An antibody Fv against a bacterial DUF2693 protein

The target is a bacterial DUF2693 domain-containing protein, and the sequence used here may be just one domain of it. The site spans several strands and neighbouring loops, where basic and acidic side chains lie beside hydrophobic ones.

Target sequence: MISVNELIENLKKGVVIIEFKKIDTGEIRSMPSTLNPELVPSSSRILNISSASDTIMVWSMDKEAWRDIRVSTIIKWSIR

Starting Fv: VH: QITLKESGPTLVKPTQTLTLTCTVSGFSLSYYSVNWIRQPPGKALEWLGVIYVIGFKEYNAAFMSRLTITKDNSKNQVVLTMNNMDPVDTATYYCARHEGDGDDTFFDYWGQGTLVTVSS VL: DIQMTQSPSSLSASVGDRVTITCKASQDIYDDLAWYQQKPGKAPKLLIYDASYRFTGVPDRFSGSGYGTDFTFTISSLQPEDIATYFCQQYKTAPYTFGQGTKLEIK

This is the structural model for those sequences.
Amino acid sequence: MISVNELIENLKKGVVIIEFKKIDTGEIRSMPSTLNPELVPSSSRILNISSASDTIMVWSMDKEAWRDIRVSTIIKWSIR
Amino acid sequence: QITLKESGPTLVKPTQTLTLTCTVSGFSLSYYSVNWIRQPPGKALEWLGVIYVIGFKEYNAAFMSRLTITKDNSKNQVVLTMNNMDPVDTATYYCARHEGDGDDTFFDYWGQGTLVTVSS
Amino acid sequence: DIQMTQSPSSLSASVGDRVTITCKASQDIYDDLAWYQQKPGKAPKLLIYDASYRFTGVPDRFSGSGYGTDFTFTISSLQPEDIATYFCQQYKTAPYTFGQGTKLEIK
Repeated sequence: MISVNELIENLKKGVVIIEFKKIDTGEIRSMPSTLNPELVPSSSRILNISSASDTIMVWSMDKEAWRDIRVSTIIKWSIR
Repeated sequence: QITLKESGPTLVKPTQTLTLTCTVSGFSLSYYSVNWIRQPPGKALEWLGVIYVIGFKEYNAAFMSRLTITKDNSKNQVVLTMNNMDPVDTATYYCARHEGDGDDTFFDYWGQGTLVTVSS
Repeated sequence: DIQMTQSPSSLSASVGDRVTITCKASQDIYDDLAWYQQKPGKAPKLLIYDASYRFTGVPDRFSGSGYGTDFTFTISSLQPEDIATYFCQQYKTAPYTFGQGTKLEIK
């Protein structure tokens, strides 16, 4: 079980590599993600932080787009 | 059984505001994002925007000055509001869902669509 | 914006024929491509996602392939009920964009 609060705190600091299992294909995706406003386009920030949240919103650095990820599909995460 | 159904007016006058409601069944808005897409007669589909599971919204830049998407999870409703309608906005309007798994913004289930005609 | 260009715009074929439709993206979309079928007066139905995976309940005669910018959709043996317009859609980056469609008719 991963700590959602710790993950979100690190996403706000910089880039976090999130490894998750795609629901539709079963493929493992390793996605460089952030919630750091300096790394995210200027329109609006997501303020969705909750310890009970089942889904998190991140900026995908390689897709250059917002993505939502179900917490239950996350295998692990790491900085860098 | 997964369903989405668009409801609202089918005729609006130029400059009026369009409000369409997408009512969903068979899935929860706490786990799936809902998009609005339109199809002008004889033309390609146009993605308008999405409301994500957590309530964040993303709009097509071509429409973002006129467009608002909201939802009420307890009512199973997603609402599109589009201001300052013009005859070129005549189209069939669809709501469609996608799974929130981080990579996949394809639309697995669509509503039947509602034709909105904008004319004097 | 990522432009999606389909070819051909219309196509006439006989029952049993192999049908091929192509879709080109204006930039690399990896495998973030879906194919839809739309019958007259109906909403689109998802057939293929991630370029090559059939959606639930989609018959085996429908398939897709491709990666990057060039994508192919195939009906291996055309059936009468396959009369429709077919669209590709990219979902790498918003705004998510669609091909202009290929209208398929049976001779």

All structures and outcomes described here are computed predictions, with no experimental measurement behind them. Numbering runs sequentially along each chain rather than by an antibody scheme. Binder residues carry a VH or VL label, and unlabelled residues belong to the target. Each step is made on, and compared with, the parent sequence, meaning the best design up to that point.

1. The VH D103L variant looks like a worse binder than the parent sequence in the prediction. VH Asp103, in CDR-H3, lies against the target's Phe20, Lys22 and Arg29 and forms salt bridges with Arg29 and Lys63. The leucine variant cannot be placed reliably, so its contacts are unknown, but an uncharged side chain presumably leaves this basic cluster short of a partner. The aspartate stays.

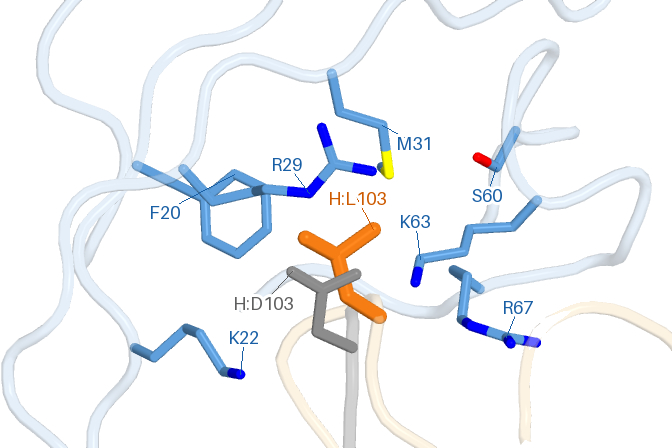
VH D103L is shown with the old side chain in gray, the new one in orange and target residues in blue, including Phe20, Lys22, Arg29 and Lys63. Only one of the repeated predictions is pictured each time, with dashes for its possible hydrogen bonds; the discussion ignores those that don't recur across predictions.

2. VL Y49R makes no real difference to predicted binding. This framework tyrosine rests on Asp24 and Thr25 and hydrogen bonds to the Asp24 backbone. Arginine replaces those contacts with a salt bridge to Asp24. It seems an even trade between ways of holding the same loop, and the parent sequence keeps its tyrosine.

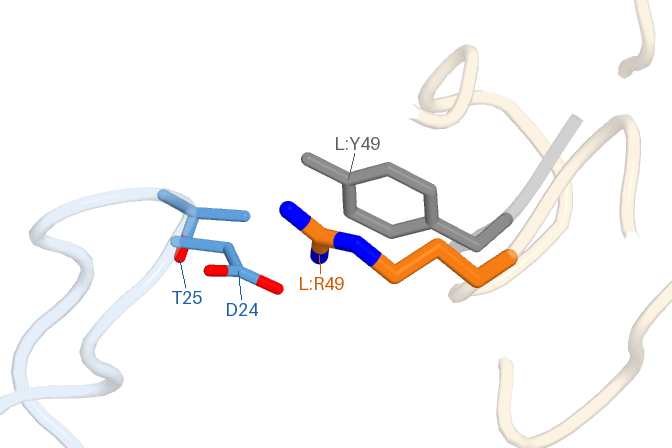
VL Y49R is shown beside the target's Asp24 and Thr25.

3. After VH V53H, the binder is expected to hold the target more loosely than the parent sequence does. VH Val53, in CDR-H2, sits against Thr55. No dependable arrangement emerges for the histidine variant, so we can only infer that a larger, more polar ring fits poorly there. The edit is dropped.

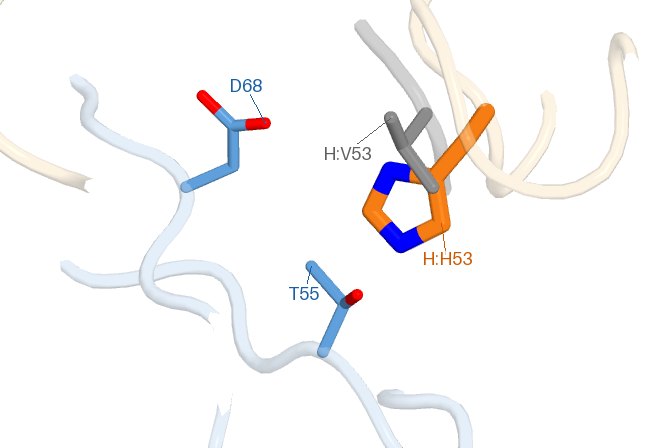
VH V53H is shown with the target's Thr55 and Asp68.

4. With VL T93D, modelled engagement of the target falls sharply. VL Thr93, in CDR-L3, hydrogen bonds to the backbone of Lys63. The variant's position on the target is uncertain, but the chemistry suggests a reason: a charged aspartate cannot donate a hydrogen bond as the threonine hydroxyl can, and it would bring negative charge near Glu64. Threonine is retained.

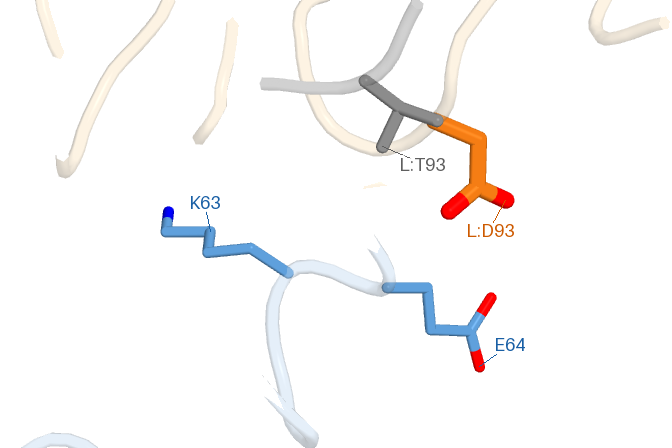
VL T93D is shown next to the target's Lys63 and Glu64.

5. For VL Y91W, predicted affinity is level with the parent sequence. This CDR-L3 residue hydrogen bonds to Arg67 through its backbone, and does so with either ring, which probably explains the tolerance. Other contacts shift: VH Asp101 meets Lys22 and VL Thr93 bonds to the Glu64 backbone, for example, while VH Tyr52 comes off Asp68. The edit is not carried forward.

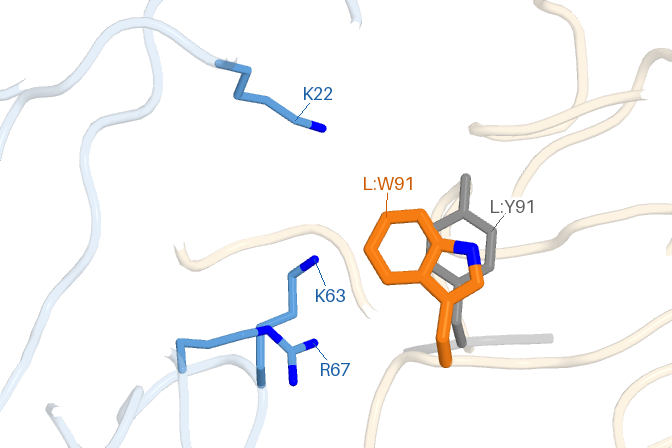
VL Y91W is shown with the target's Lys22, Lys63 and Arg67.

6. The VH Y52A variant looks like a far worse binder in the prediction. VH Tyr52, in CDR-H2, lays its side chain against Met57 and Asp68 on the target's strands. There is no trustworthy structure for the alanine variant, but a methyl group could hardly cover the same surface, so lost packing is the likely cause. The tyrosine stays.

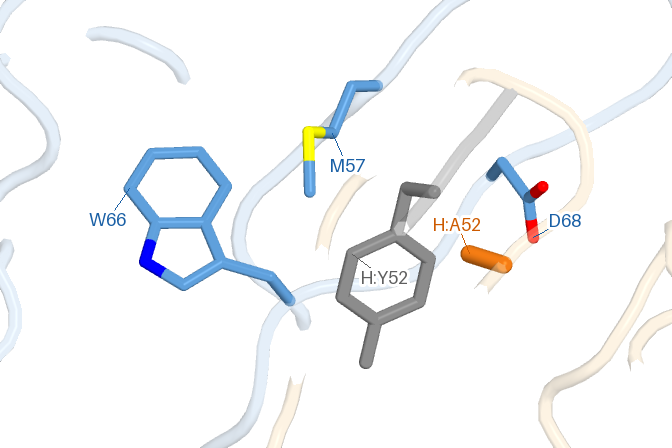
VH Y52A is shown with the target's Met57, Trp66 and Asp68.

7. VH Y31S is predicted to make the Fv bind better. In CDR-H1, VH Tyr31 hydrogen bonds to Asp54 and, through its backbone, to Arg70. Serine keeps only the backbone bond, and elsewhere VL Tyr49 loses its contact with Thr25. These changes do not explain the gain, though the smaller residue may simply be easier to accommodate. VH Y31S joins the parent sequence.

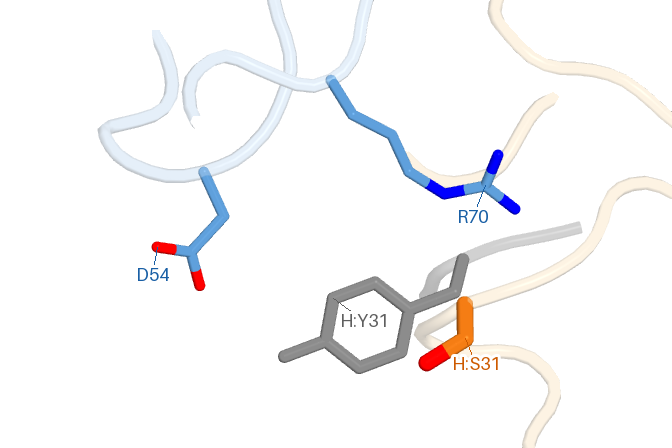
VH Y31S is shown beside the target's Asp54 and Arg70.

8. With VH D103Y, computed engagement weakens. In the current parent sequence, VH Asp103 pairs its charge with Lys22, Arg29 and Lys63. Tyrosine finds plenty to touch, lying against Phe20, Met31 and Lys63 and hydrogen bonding to Asp62, while its backbone bonds to Arg67. But the salt bridges from this position disappear, as does the main-chain bond between VH Gly102 and Asp68. VH Asp104 and VL Asp50 pick up Lys63 and Arg29 respectively, apparently without making up the loss. Together with the leucine result, this suggests that charge matters more here than bulk. The edit is dropped.

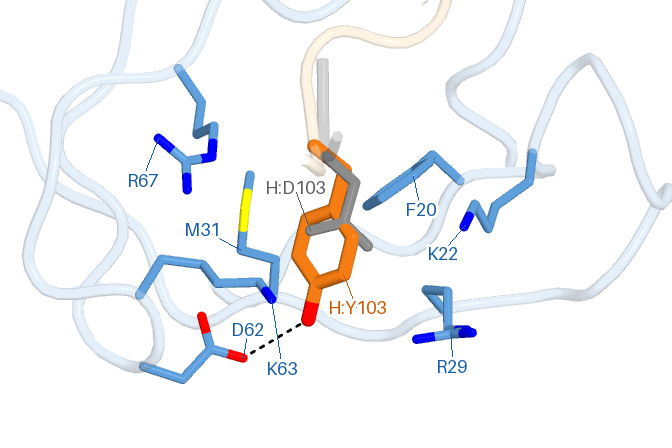
VH D103Y is shown among the target's Phe20, Lys22, Arg29, Met31, Asp62, Lys63 and Arg67.

9. After VH G100P, the binder is modelled as holding the target more tightly. VH Gly100, in CDR-H3, only grazes Arg70 in the parent sequence. Proline settles against Thr55, Asp68 and Arg70 and makes a main-chain hydrogen bond with Arg70. Nearby, VH His98 gains a bond to Asp68 and VH Glu99 closes on Ile23 and Arg70, although VH Asp101 stops leaning on Ile23. The ring plausibly both adds packing surface and stiffens the loop in a shape that suits the target strand. The proline is carried forward.

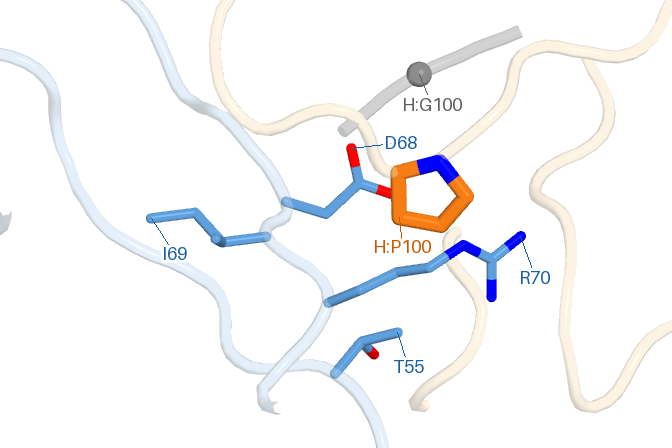
VH G100P is shown with the old binder laid onto the new pose, beside the target's Thr55, Asp68, Ile69 and Arg70.

10. VH H98K brings a loss of predicted affinity. VH His98, in CDR-H3, hydrogen bonds to Asp68. Lysine could in principle pair with that acid, yet it makes no lasting contact with the target. VH Ser33 also loses its bond to Asp68, and new contacts elsewhere, including a salt bridge from VH Asp103 to Arg67, do not appear to compensate. The long, flexible side chain may fit this spot less well than the compact ring. Histidine remains.

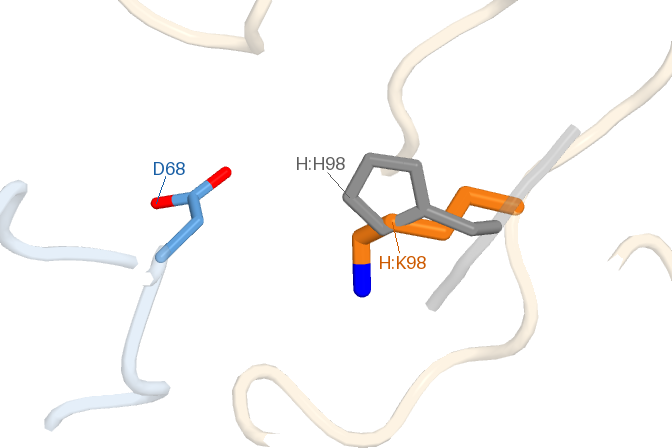
VH H98K is shown with the target's Asp68.

11. The VH Y52I + VH D101Q + VL K92Q variant looks like a far worse binder in the prediction. In the parent sequence, VH Tyr52 covers Met57 and Asp68, VH Asp101 touches Lys22 and bonds to the Ile23 backbone, and VL Lys92 lies along Lys63 with its backbone bonded to Arg67. The edits thus reach CDR-H2, CDR-H3 and CDR-L3 at once, and the resulting complex is too uncertain to read. Step 6 makes the lost tyrosine a suspect, but the blame cannot be assigned. None of the edits is kept.

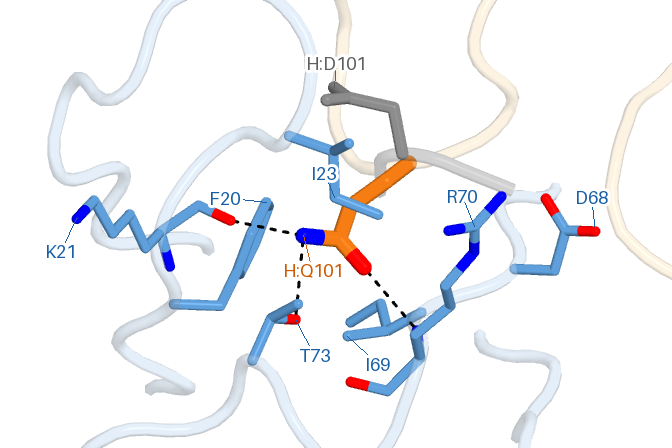
VH D101Q is shown with target residues including Phe20, Ile23, Asp68 and Arg70.

12. VH D101F makes the Fv bind worse, as modelled. VH Asp101 sits close to the like-charged Asp24, but it also hydrogen bonds to the Ile23 backbone. Phenylalanine removes that repulsion and rests on Ile23 and Asp24, while the Ile23 bond is lost, along with the main-chain bond from VH Pro100 to Arg70. The hydrogen bonds that position CDR-H3 seem to be worth more than the new packing. The parent sequence is unchanged.

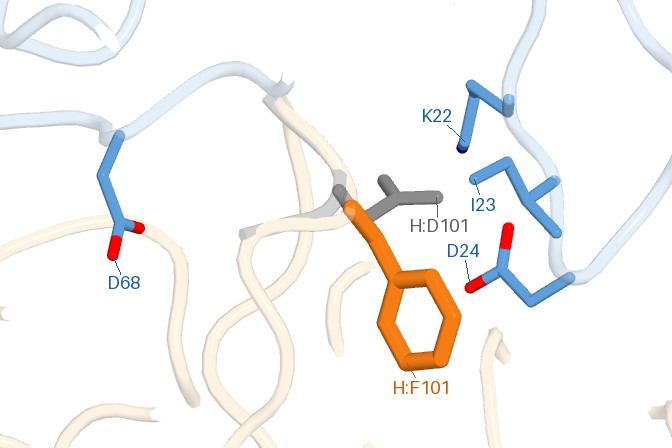
VH D101F is shown with the target's Lys22, Ile23, Asp24 and Asp68.

13. After VH S33N + VH K57Q + VH T105V, the binder is expected to grip the target more tightly. In CDR-H1, VH Asn33 preserves the serine's hydrogen bond to Asp68. In CDR-H2, VH Gln57 brushes Arg45, where lysine had no stable contact, and the adjacent VH Phe56 now leans on Arg45. In CDR-H3, VH Val105 sits against Arg67, which threonine only skimmed. Valine has a methyl in place of the hydroxyl, which may suit the aliphatic stem of arginine. Some contacts lapse, including the bond from VH His98 to Asp68. No edit can be credited alone, and all are carried forward.

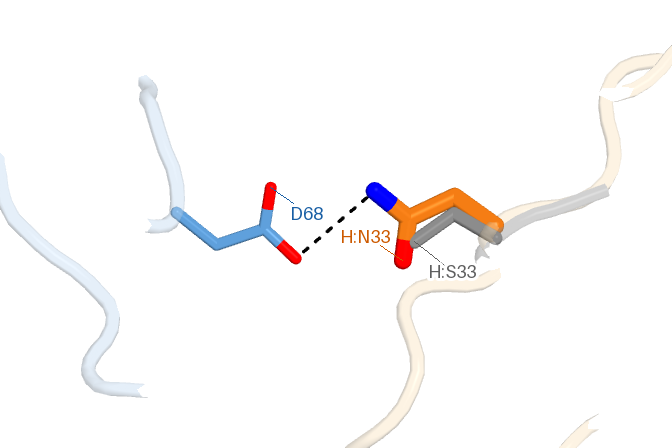
VH S33N is shown beside the target's Asp68.

14. With VL Y53T, predicted engagement is essentially unchanged. VL Tyr53, in CDR-L2, rests on Thr25 and hydrogen bonds to Glu27, whereas the shorter threonine has no persistent contact. VH Asp101 also loses its bond to the Ile23 backbone. These contacts appear dispensable here, which cautions against blaming step 12 on the Ile23 bond alone. The parent sequence keeps tyrosine.

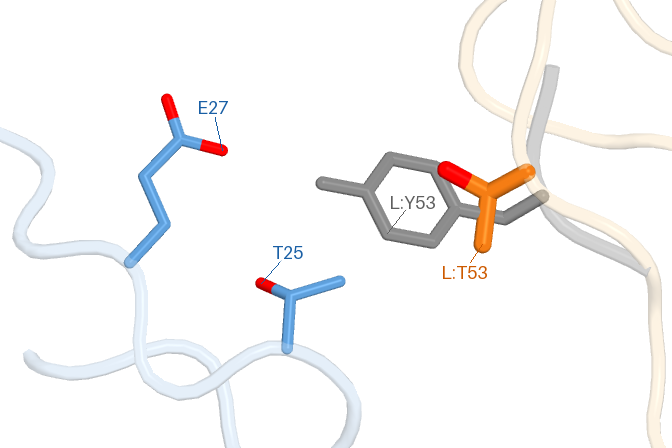
VL Y53T is shown with the target's Thr25 and Glu27.

15. VH Y59D leaves predicted affinity about where it is. VH Tyr59, in CDR-H2, lies against Arg45. Aspartate gives up that contact and forms no steady salt bridge despite its complementary charge. The position probably contributes little, and the edit is not kept.

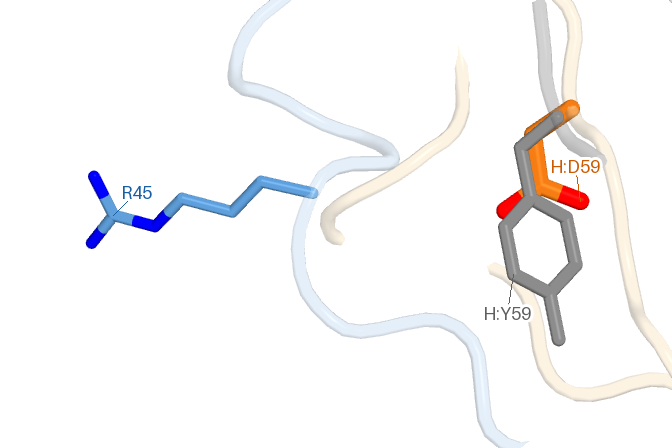
VH Y59D is shown with the target's Arg45.

16. The VH F56L + VH D103P + VL D50A variant looks like a worse binder in the computed comparison. VH Phe56 spreads across Arg45, Ile46, Met57 and Trp66, whereas leucine reaches only Ile46. VH Pro103 touches Phe20, Met31 and Lys63 and keeps the backbone bond to Arg67, but has none of the aspartate's salt bridges. In CDR-L2, alanine removes the bridge from VL Asp50 to Lys22. The main-chain bond between VH Pro100 and Arg70 goes too. The result agrees with the earlier replacements of VH Asp103, although the effects cannot be separated. The set is dropped.

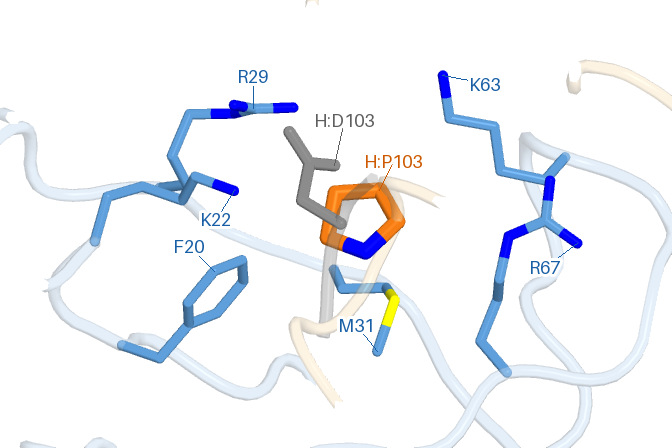
VH D103P is shown among the target's Phe20, Lys22, Arg29, Met31, Lys63 and Arg67.

17. VH I54L + VL D50N + VL Y96Q makes no appreciable difference to predicted binding. VH Ile54, in CDR-H2, nestles against Ile49 and Met57 with a main-chain bond to Ser50, while leucine only skims Ser53, Thr55 and Met57. VH Phe56 trades Arg45 and Trp66 for Ile49. VL Asn50 holds Lys22 by a hydrogen bond in place of the salt bridge, and VL Gln96, in CDR-L3, gives up the tyrosine's faint contact with Trp66 and Arg67. Repacking and the retained link to Lys22 may cushion the losses, though the contacts do not fully explain the tie. The parent sequence stands.

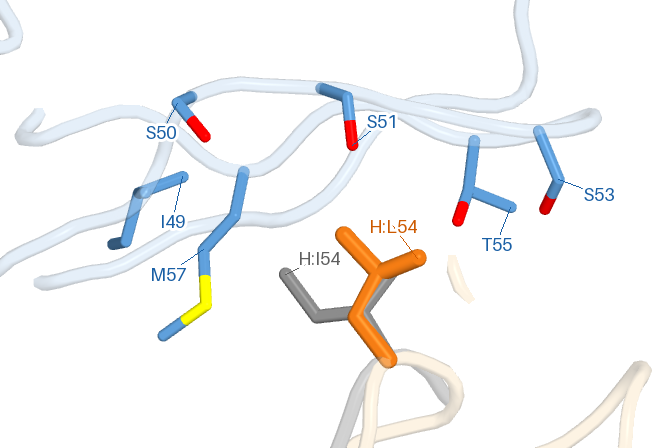
VH I54L is shown with target residues including Ile49, Ser50, Ser53, Thr55 and Met57.

The best design overall comes from step 13 and carries VH Y31S + VH S33N + VH K57Q + VH G100P + VH T105V, with VL unchanged. It is predicted to bind far better than the starting Fv, and its interface is modelled with confidence.

Final Fv: VH: QITLKESGPTLVKPTQTLTLTCTVSGFSLSSYNVNWIRQPPGKALEWLGVIYVIGFQEYNAAFMSRLTITKDNSKNQVVLTMNNMDPVDTATYYCARHEPDGDDVFFDYWGQGTLVTVSS VL: DIQMTQSPSSLSASVGDRVTITCKASQDIYDDLAWYQQKPGKAPKLLIYDASYRFTGVPDRFSGSGYGTDFTFTISSLQPEDIATYFCQQYKTAPYTFGQGTKLEIK

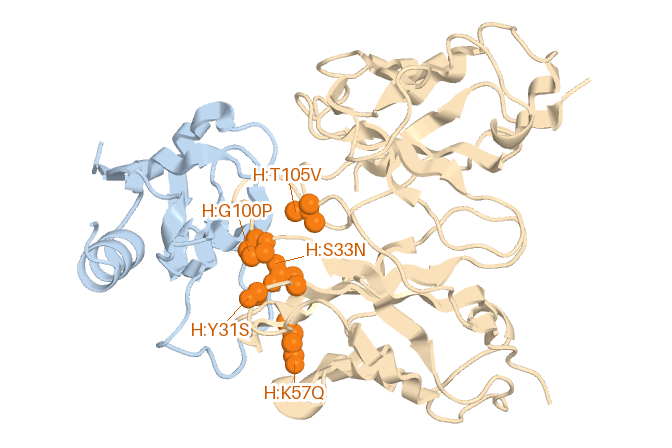
The whole final complex is shown with the target in pale blue, the binder in pale orange and the side chains that differ from the start as orange spheres.

Against this target, the predictions favor a CDR-H3 that follows the strand from Arg67 to Arg70 and presents an acid to the basic cluster beside it. VH Pro100 and VH Gly102 make main-chain bonds with Arg70 and Asp68, while VH Asp103 pairs with Lys22, Arg29 and Lys63, supported by VH Asp104, VL Asp32 and VL Asp50. In CDR-H2 they favor an aromatic VH Tyr52 over Met57 and a compact VH Val53, with VH Ile54 and VH Phe56 covering the adjoining hydrophobic surface. They also favor a small VH Ser31, a hydrogen-bonding VL Thr93 near the backbone of Lys63 and Glu64, and, as a group, VH Asn33, VH Gln57 and VH Val105.

The modelled interface tolerates the single edits tried at VL Tyr49, VL Tyr53, VL Tyr91 and VH Tyr59, so a visible contact is not always a necessary one. The predictions argue against replacing VH Asp103 with an uncharged residue, VH Asp101 with phenylalanine, VH His98 with lysine or VH Val53 with histidine, and most strongly against cutting back the ring of VH Tyr52 or putting an acid in place of VL Thr93.